Interviewer: The target is the light-independent protochlorophyllide reductase subunit B-like C-terminal domain-containing protein from a Gemmatimonadota bacterium.

Target sequence: MVTTGRDDAFTDDGQRTTEGAPAWSAAAQERLGRVPGFVRGMVKKIYADYARERGIAEITPAVMDTARAELGLEGM

Starting nanobody, numbered sequentially: EVQLVESGGGLVRAGGSLRLSCAASLRTFSGGLKIIGWFRQDPGKEREFVAAILASGSATSYPDSVKGRFTISKDNARNAVYLQMNNLKPEDTAVYYCAVLLIGPNGRLEEIYWGQGTQVTVSS

Backbone model:
């Protein structure tokens, strides 16, 4: 999974801080890609923030379903 | 019914501030993600996302171009959504639209409602 590391750099650098940038599964990326382009960035940000707040490392379709139910249920 | 009535646009000098208002009458929507947002558009171009707030009020989103300068907020007592725009720049000149977006379970936009638009002009 971590492909940015080098084979000859063993224990000295694991410091690649990507706070607030969870991974997206291929299936989640496909679902996000169906969102119209002018709002896709907004929708992506909403799910990314949801995942970061809850310590979720990878956004999957299941994560997106849970987030939508939790974030979008309150009516006006 | 969803009703959107915008106000607050106008002419302002660069560096100044302006507050847009959107009177939004929203119906209960279940099974999807309900987003209230502001978008802007230059003539002949696509609408650009500016700010969003979930109808619950629990989360907001901004693109980098306005982050730190614009703030979206919601006043439940008045059924209103506001966009506070600070440190305005000439490139912020555009027609600003309030919108309500309903995003279904598969990620598709099921419904979108737009206001009429209000002109914001920032002069140097």
């Amino acid at each position: 999974m971590v492909t940015t590391g080098r084979d000859d750099a063993f224990t000295d650098d694991g410091q690649r801080t990507t706070e607030g940038a969870p991974a997206w599964s291929a299936a989640a990326q496909e679902r996000l890609g169906r969102v119209p382009g002018f709002v896709r960035g907004m929708v992506k940000k909403i799910y990314a923030d949801y995942a970061r707040e809850r310590g979720i490392a990878e956004i999957t379709p299941a994560v997106m379903d849970t987030a939508r139910a939790e974030l979008g249920l309150e009516g006006m | 019914e969803v009703q959107l009535v915008e106000s607050g646009g106008g002419l302002v000098r660069a560096g100044g501030s302006l507050r847009l208002s959107c009177a939004a009458s929203l119906r209960t929507f279940s099974g999807g993600l309900k987003i209230i947002g502001w978008f802007r558009q230059d003539p002949g171009k696509e609408r650009e996302f500016v700010a969003a707030i979930l109808a619950s009020g629990s989360a907001t989103s901004y693109p980098d171009s306005v982050k730190g300068r614009f703030t979206i907020s919601k006043d439940n007592a008045r059924n209103a959504v506001y966009l506070q725009m600070n440190n305005l720049k000439p490139e912020d000149t555009a027609v600003y639209y309030c919108a309500v977006l309903l995003i279904g379970p598969n990620g598709r936009l099921e419904e979108i409602y737009w206001g009429q638009g209000t002109q914001v002009t920032v002069s140097s």

Designer: All structures and binding effects here are computed predictions, not experimental measurements.

Interviewer: Would the nanobody bind better or worse after S56N and S61I, in CDR2?

Designer: Better, by prediction, so this mutant becomes the template. N56 trades packing against target E74 for a hydrogen bond to the backbone of target L71. S61 only grazes the target, whereas I61 packs against its V39 and M42, plausibly a good hydrophobic match. This mutant can't separate the two effects.

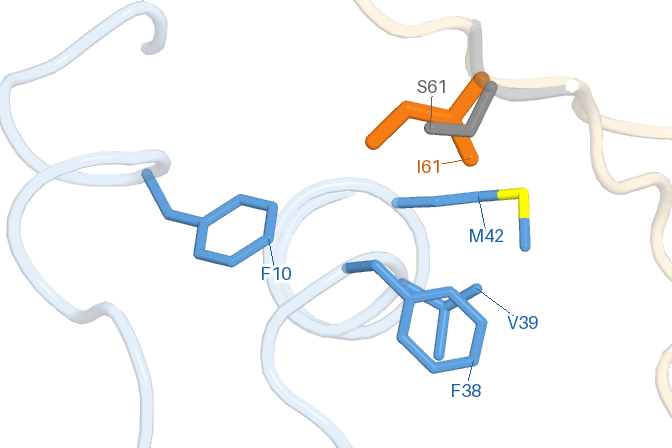
S61I near target F38, V39 and M42, with the old side chain gray (overlaid on the new pose), the new one orange and target residues blue. Throughout, dashed lines are the polar contacts of just the one model drawn; the text goes by what most predictions agree on, which may be fewer bonds.

Interviewer: How does binding shift, if at all, with G31D in CDR1?

Designer: It is predicted to shift upward, and D31 joins the template. Its backbone keeps a hydrogen bond to target R68 and loses one to target E74. A negative charge near arginine may help, though no salt bridge appears in this mutant.

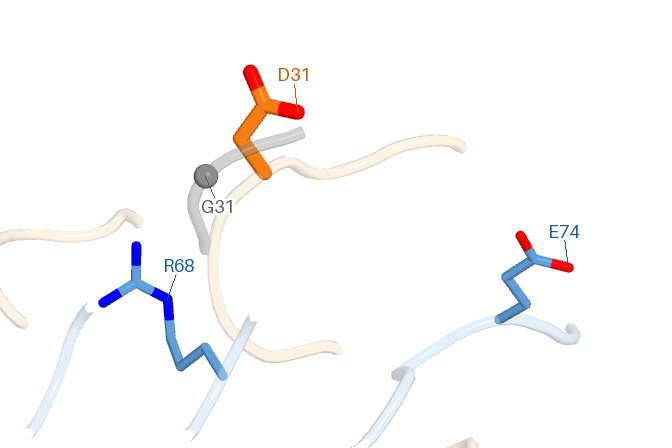
G31D with target R68 and E74.

Interviewer: Would R27Y with P105G make a stronger or weaker candidate?

Designer: Much weaker, the prediction says, so the template stays. Neither residue at CDR1 position 27 steadily touches the target, and CDR3 position 105 keeps its backbone hydrogen bond to target R31. Yet the pose moves, and binder L33 loses target L73. Removing proline may loosen the loop, but either mutation could be responsible.

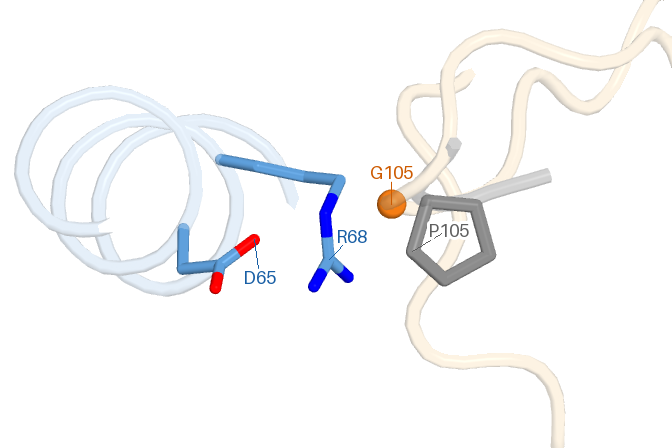
P105G with target D65 and R68.

Interviewer: Better or worse after K34E in CDR1 and I53R in CDR2?

Designer: Far worse, as modelled. K34 packs against target G75, while E34 makes no lasting contact. Position 53 has none before or after, but nearby binder N56 loses its bond to target L71. Either charge change might unsettle these loops.

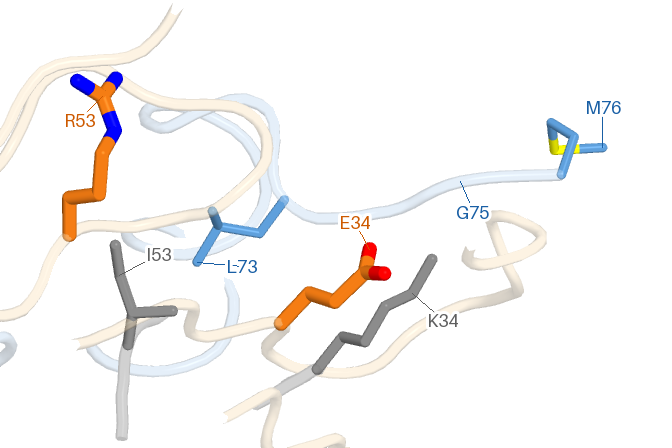
K34E and I53R with target L73, G75 and M76.

Interviewer: How does binding shift with G107Q in CDR3?

Designer: Sharply downward, by prediction. G107 makes a backbone-to-backbone hydrogen bond with target V35, and the mutant has no reliable pose. Perhaps the loop, as it stands, needs glycine's flexibility.

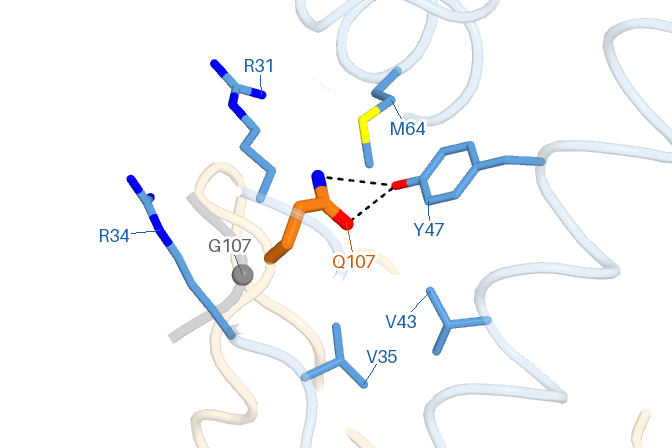
G107Q with target R31, R34, V35, Y47 and M64.

Interviewer: Is P105E a stronger or weaker candidate?

Designer: Weaker, it seems from the model. E105 keeps the backbone bond to target R31 and adds a salt bridge with target R68, but also approaches the target's negative D65. Repulsion, or losing proline's rigidity, may outweigh the gain.

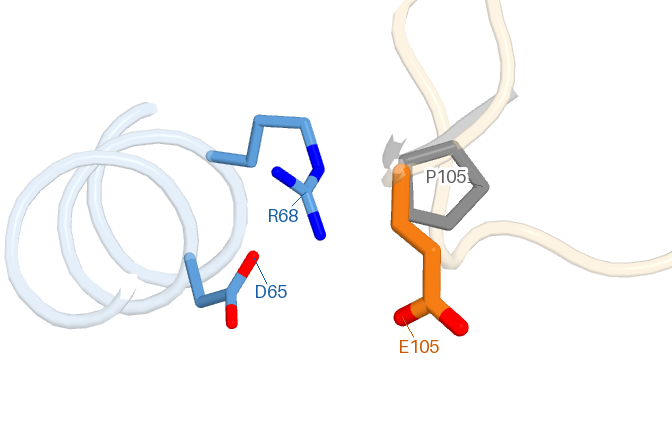
P105E with target D65 and R68.

Interviewer: Would it bind better or worse after A59V in CDR2 and L101R in CDR3?

Designer: Far worse, computationally, with no dependable pose. In the template, A59 rests against target M42 and I46, and L101 against target F38. Valine could crowd the first site, or arginine could put a charge against a hydrophobic surface.

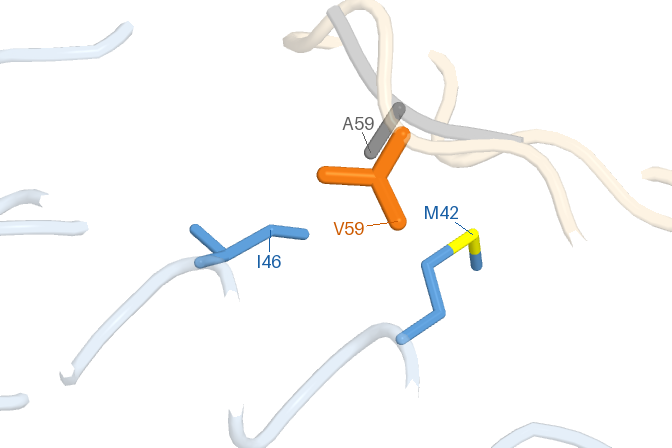
A59V, overlaid on the template's pose, with target M42 and I46.

Interviewer: Does G32Y in CDR1 shift binding?

Designer: Upward, in the prediction, and it enters the template. Like glycine, tyrosine only brushes the target around R68. However, neighboring binder D31 now forms a salt bridge with that arginine, so the benefit may come from positioning the loop.

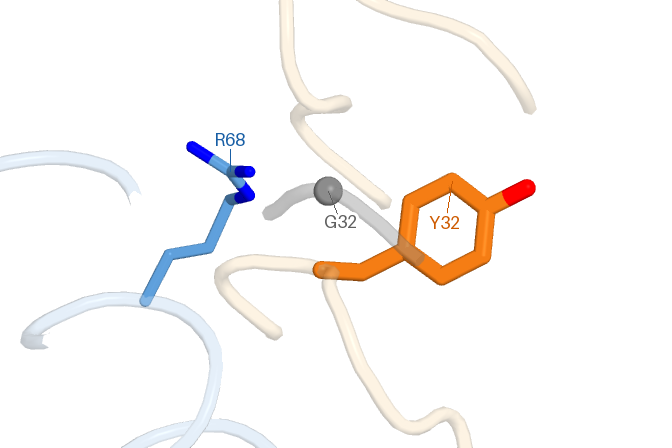
G32Y with target R68.

Interviewer: Stronger or weaker with D31K and, in CDR3, G104E?

Designer: Predicted weaker. K31 retains the backbone bond to target R68 but loses the salt bridge, as expected for a positive residue. G104 skims R68, while E104 has no stable contact, and binder R108 stops packing against target R34. The charge reversal is a plausible cause, though it isn't isolated.

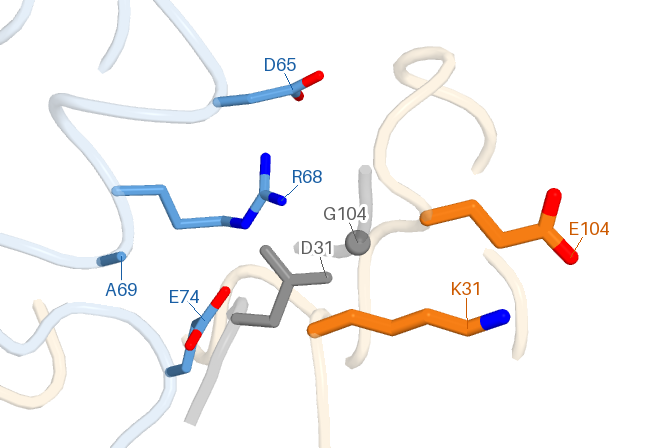
D31K and G104E with target D65, R68, A69 and E74.

Interviewer: Better or worse after I61S?

Designer: Worse, according to the model. Serine still touches target M42 and gains a hydrogen bond to the backbone of target F38, but gives up isoleucine's packing on target V39 and G41. This isolates position 61 and suggests that hydrophobic coverage matters more here than that bond.

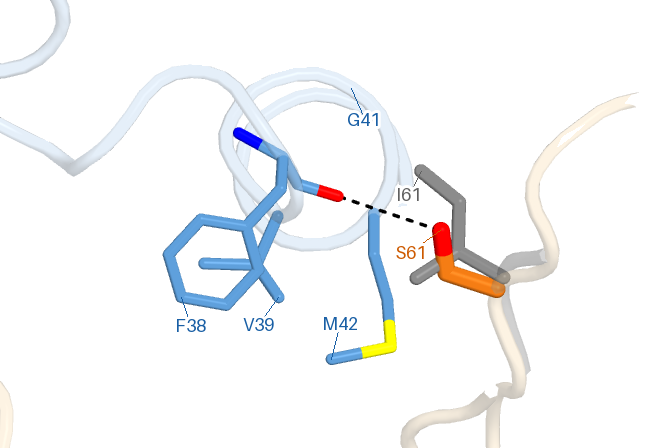
I61S with target F38, V39, G41 and M42.

Interviewer: How does binding shift with N106G and G107Q together, in CDR3?

Designer: Predicted binding rises, and both join the template. Position 106 keeps its backbone bond to target R34. Q107 gives up the bond to target V35, but packs against the target's R31, Y47 and M64 and hydrogen-bonds to Y47. Binder K34 also gains packing and a hydrogen bond at target G72, while binder P105 loses its bond to target R31. Since G107Q alone fares so poorly, I infer that glycine at 106 supplies the flexibility to seat the glutamine.

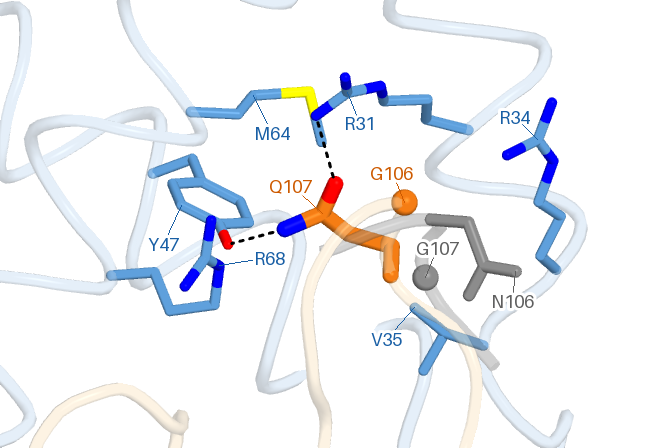
N106G and G107Q with target R31, R34, V35, Y47, M64 and R68.

Interviewer: Would Y32V be stronger or weaker?

Designer: Weaker, by prediction. Both residues only graze target R68 and G72, but with valine, binder K34 loses its contacts with G72. Tyrosine may support the loop's shape better than either glycine or valine does.

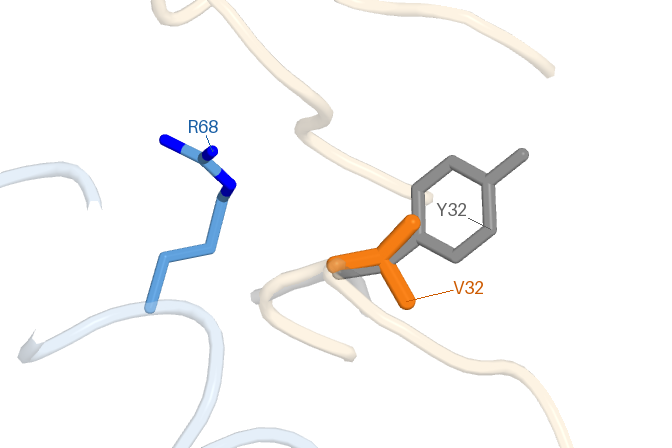
Y32V with target R68.

Interviewer: Better or worse after L26Y in CDR1?

Designer: Far worse, as computed. Tyrosine keeps leucine's packing against target M76 and adds a hydrogen bond to the backbone of target G75. Elsewhere, binder A55 gains target G75, but binder K34 and I61 stop packing on target G72 and V39, respectively. The larger ring may nudge the interface, though the contacts hardly explain so large a drop.

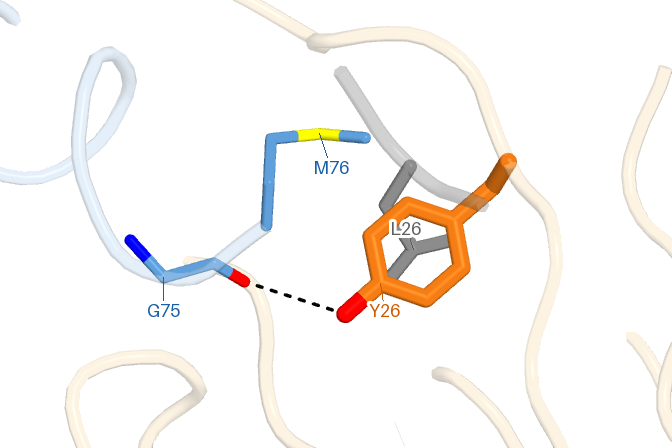
L26Y with target G75 and M76.

Interviewer: Which way does D31L shift binding?

Designer: Steeply downward, in the model. The backbone bond to target R68 survives, but leucine cannot form the salt bridge. Binder L33 also loses target Y47, and binder K34 and I36 lose contacts with target M76. Aspartate appears to help anchor the whole of CDR1.

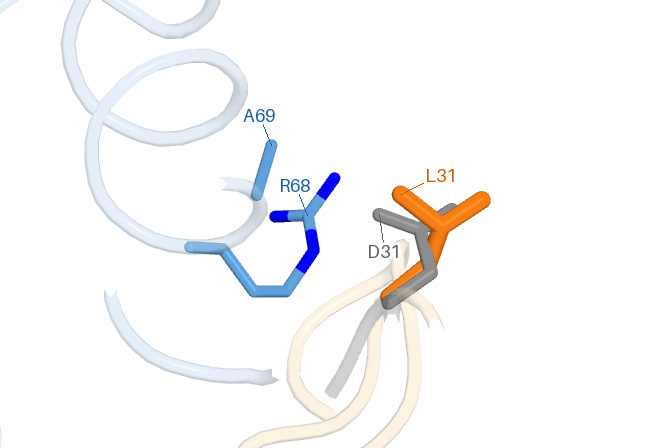
D31L with target R68 and A69.

Interviewer: Is L33G, also in CDR1, a stronger or weaker candidate?

Designer: Much weaker, by prediction. L33 packs against target V43, Y47, R68 and L71, while glycine holds no contact. The pose moves, and although some new packing forms, binder D31 loses both its bonds to R68. Leucine probably plugs a hydrophobic hollow between the target's helices.

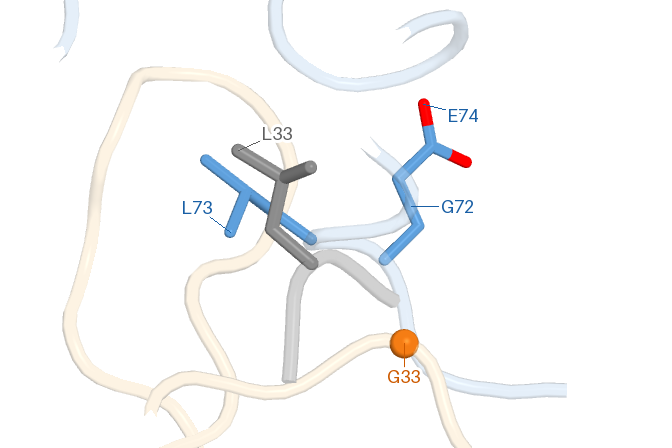
L33G, with the template overlaid on the new pose, near target G72, L73 and E74.

Interviewer: Better or worse after L33W with G106W?

Designer: Far worse, as modelled. W33 still meets target V43, Y47 and R68, exchanging L71 for I46 and L73. W106 packs against target R31 but loses the backbone bond to target R34. Binder D31's salt bridge and binder K34's hold on target G72 disappear. Either tryptophan may be too bulky.

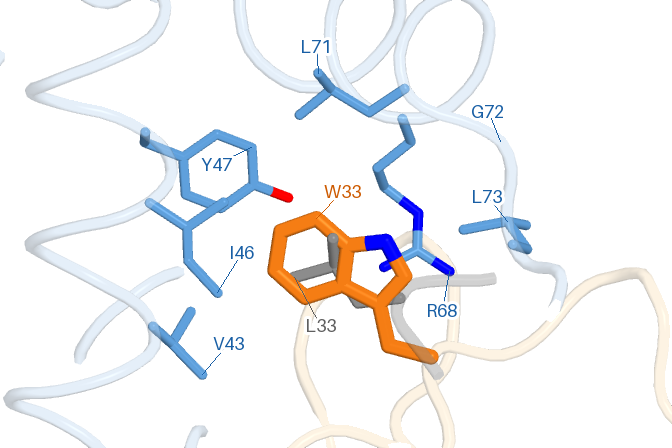
L33W with target V43, I46, Y47, R68, L71, G72 and L73.

Interviewer: Which design is best overall?

Designer: The template carrying G31D, G32Y, S56N, S61I, N106G and G107Q. It is predicted to bind far better than the start, with a confidently modelled interface.

Final sequence: EVQLVESGGGLVRAGGSLRLSCAASLRTFSDYLKIIGWFRQDPGKEREFVAAILANGSATIYPDSVKGRFTISKDNARNAVYLQMNNLKPEDTAVYYCAVLLIGPGQRLEEIYWGQGTQVTVSS

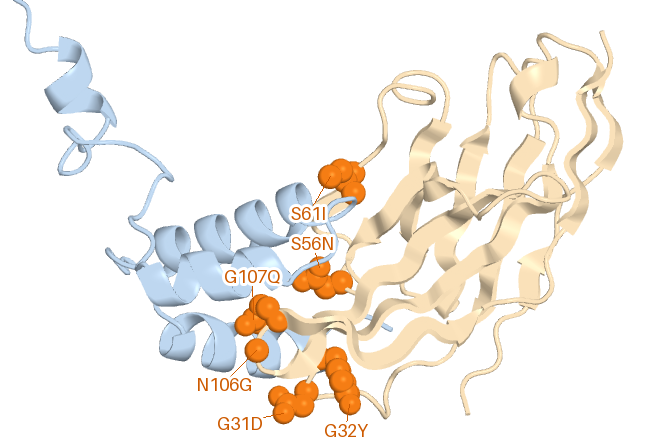
The final complex, with the target pale blue, the binder pale orange and side chains that differ from the start as orange spheres.

Interviewer: What does this target want from a binder?

Designer: The predictions favor well-fitted hydrophobic side chains: binder L33 against target V43, Y47 and L71, I61 against target V39 and M42, and L26 against target M76. Binder A59 and L101 add packing on target M42, I46 and F38, though they are only varied together.

Around that core, they favor aspartate at binder position 31 facing target R68, tyrosine at 32, apparently for loop support, and K34 bonding to the target's backbone. In CDR3, they favor keeping P105 and pairing G106 with Q107, which reaches target Y47.

They argue against removing the side chain at 33, losing the negative charge at 31, placing glutamate near target D65, and adding Q107 without its neighboring glycine. Extra bulk or a new polar bond tends to be a poor trade when it costs existing packing.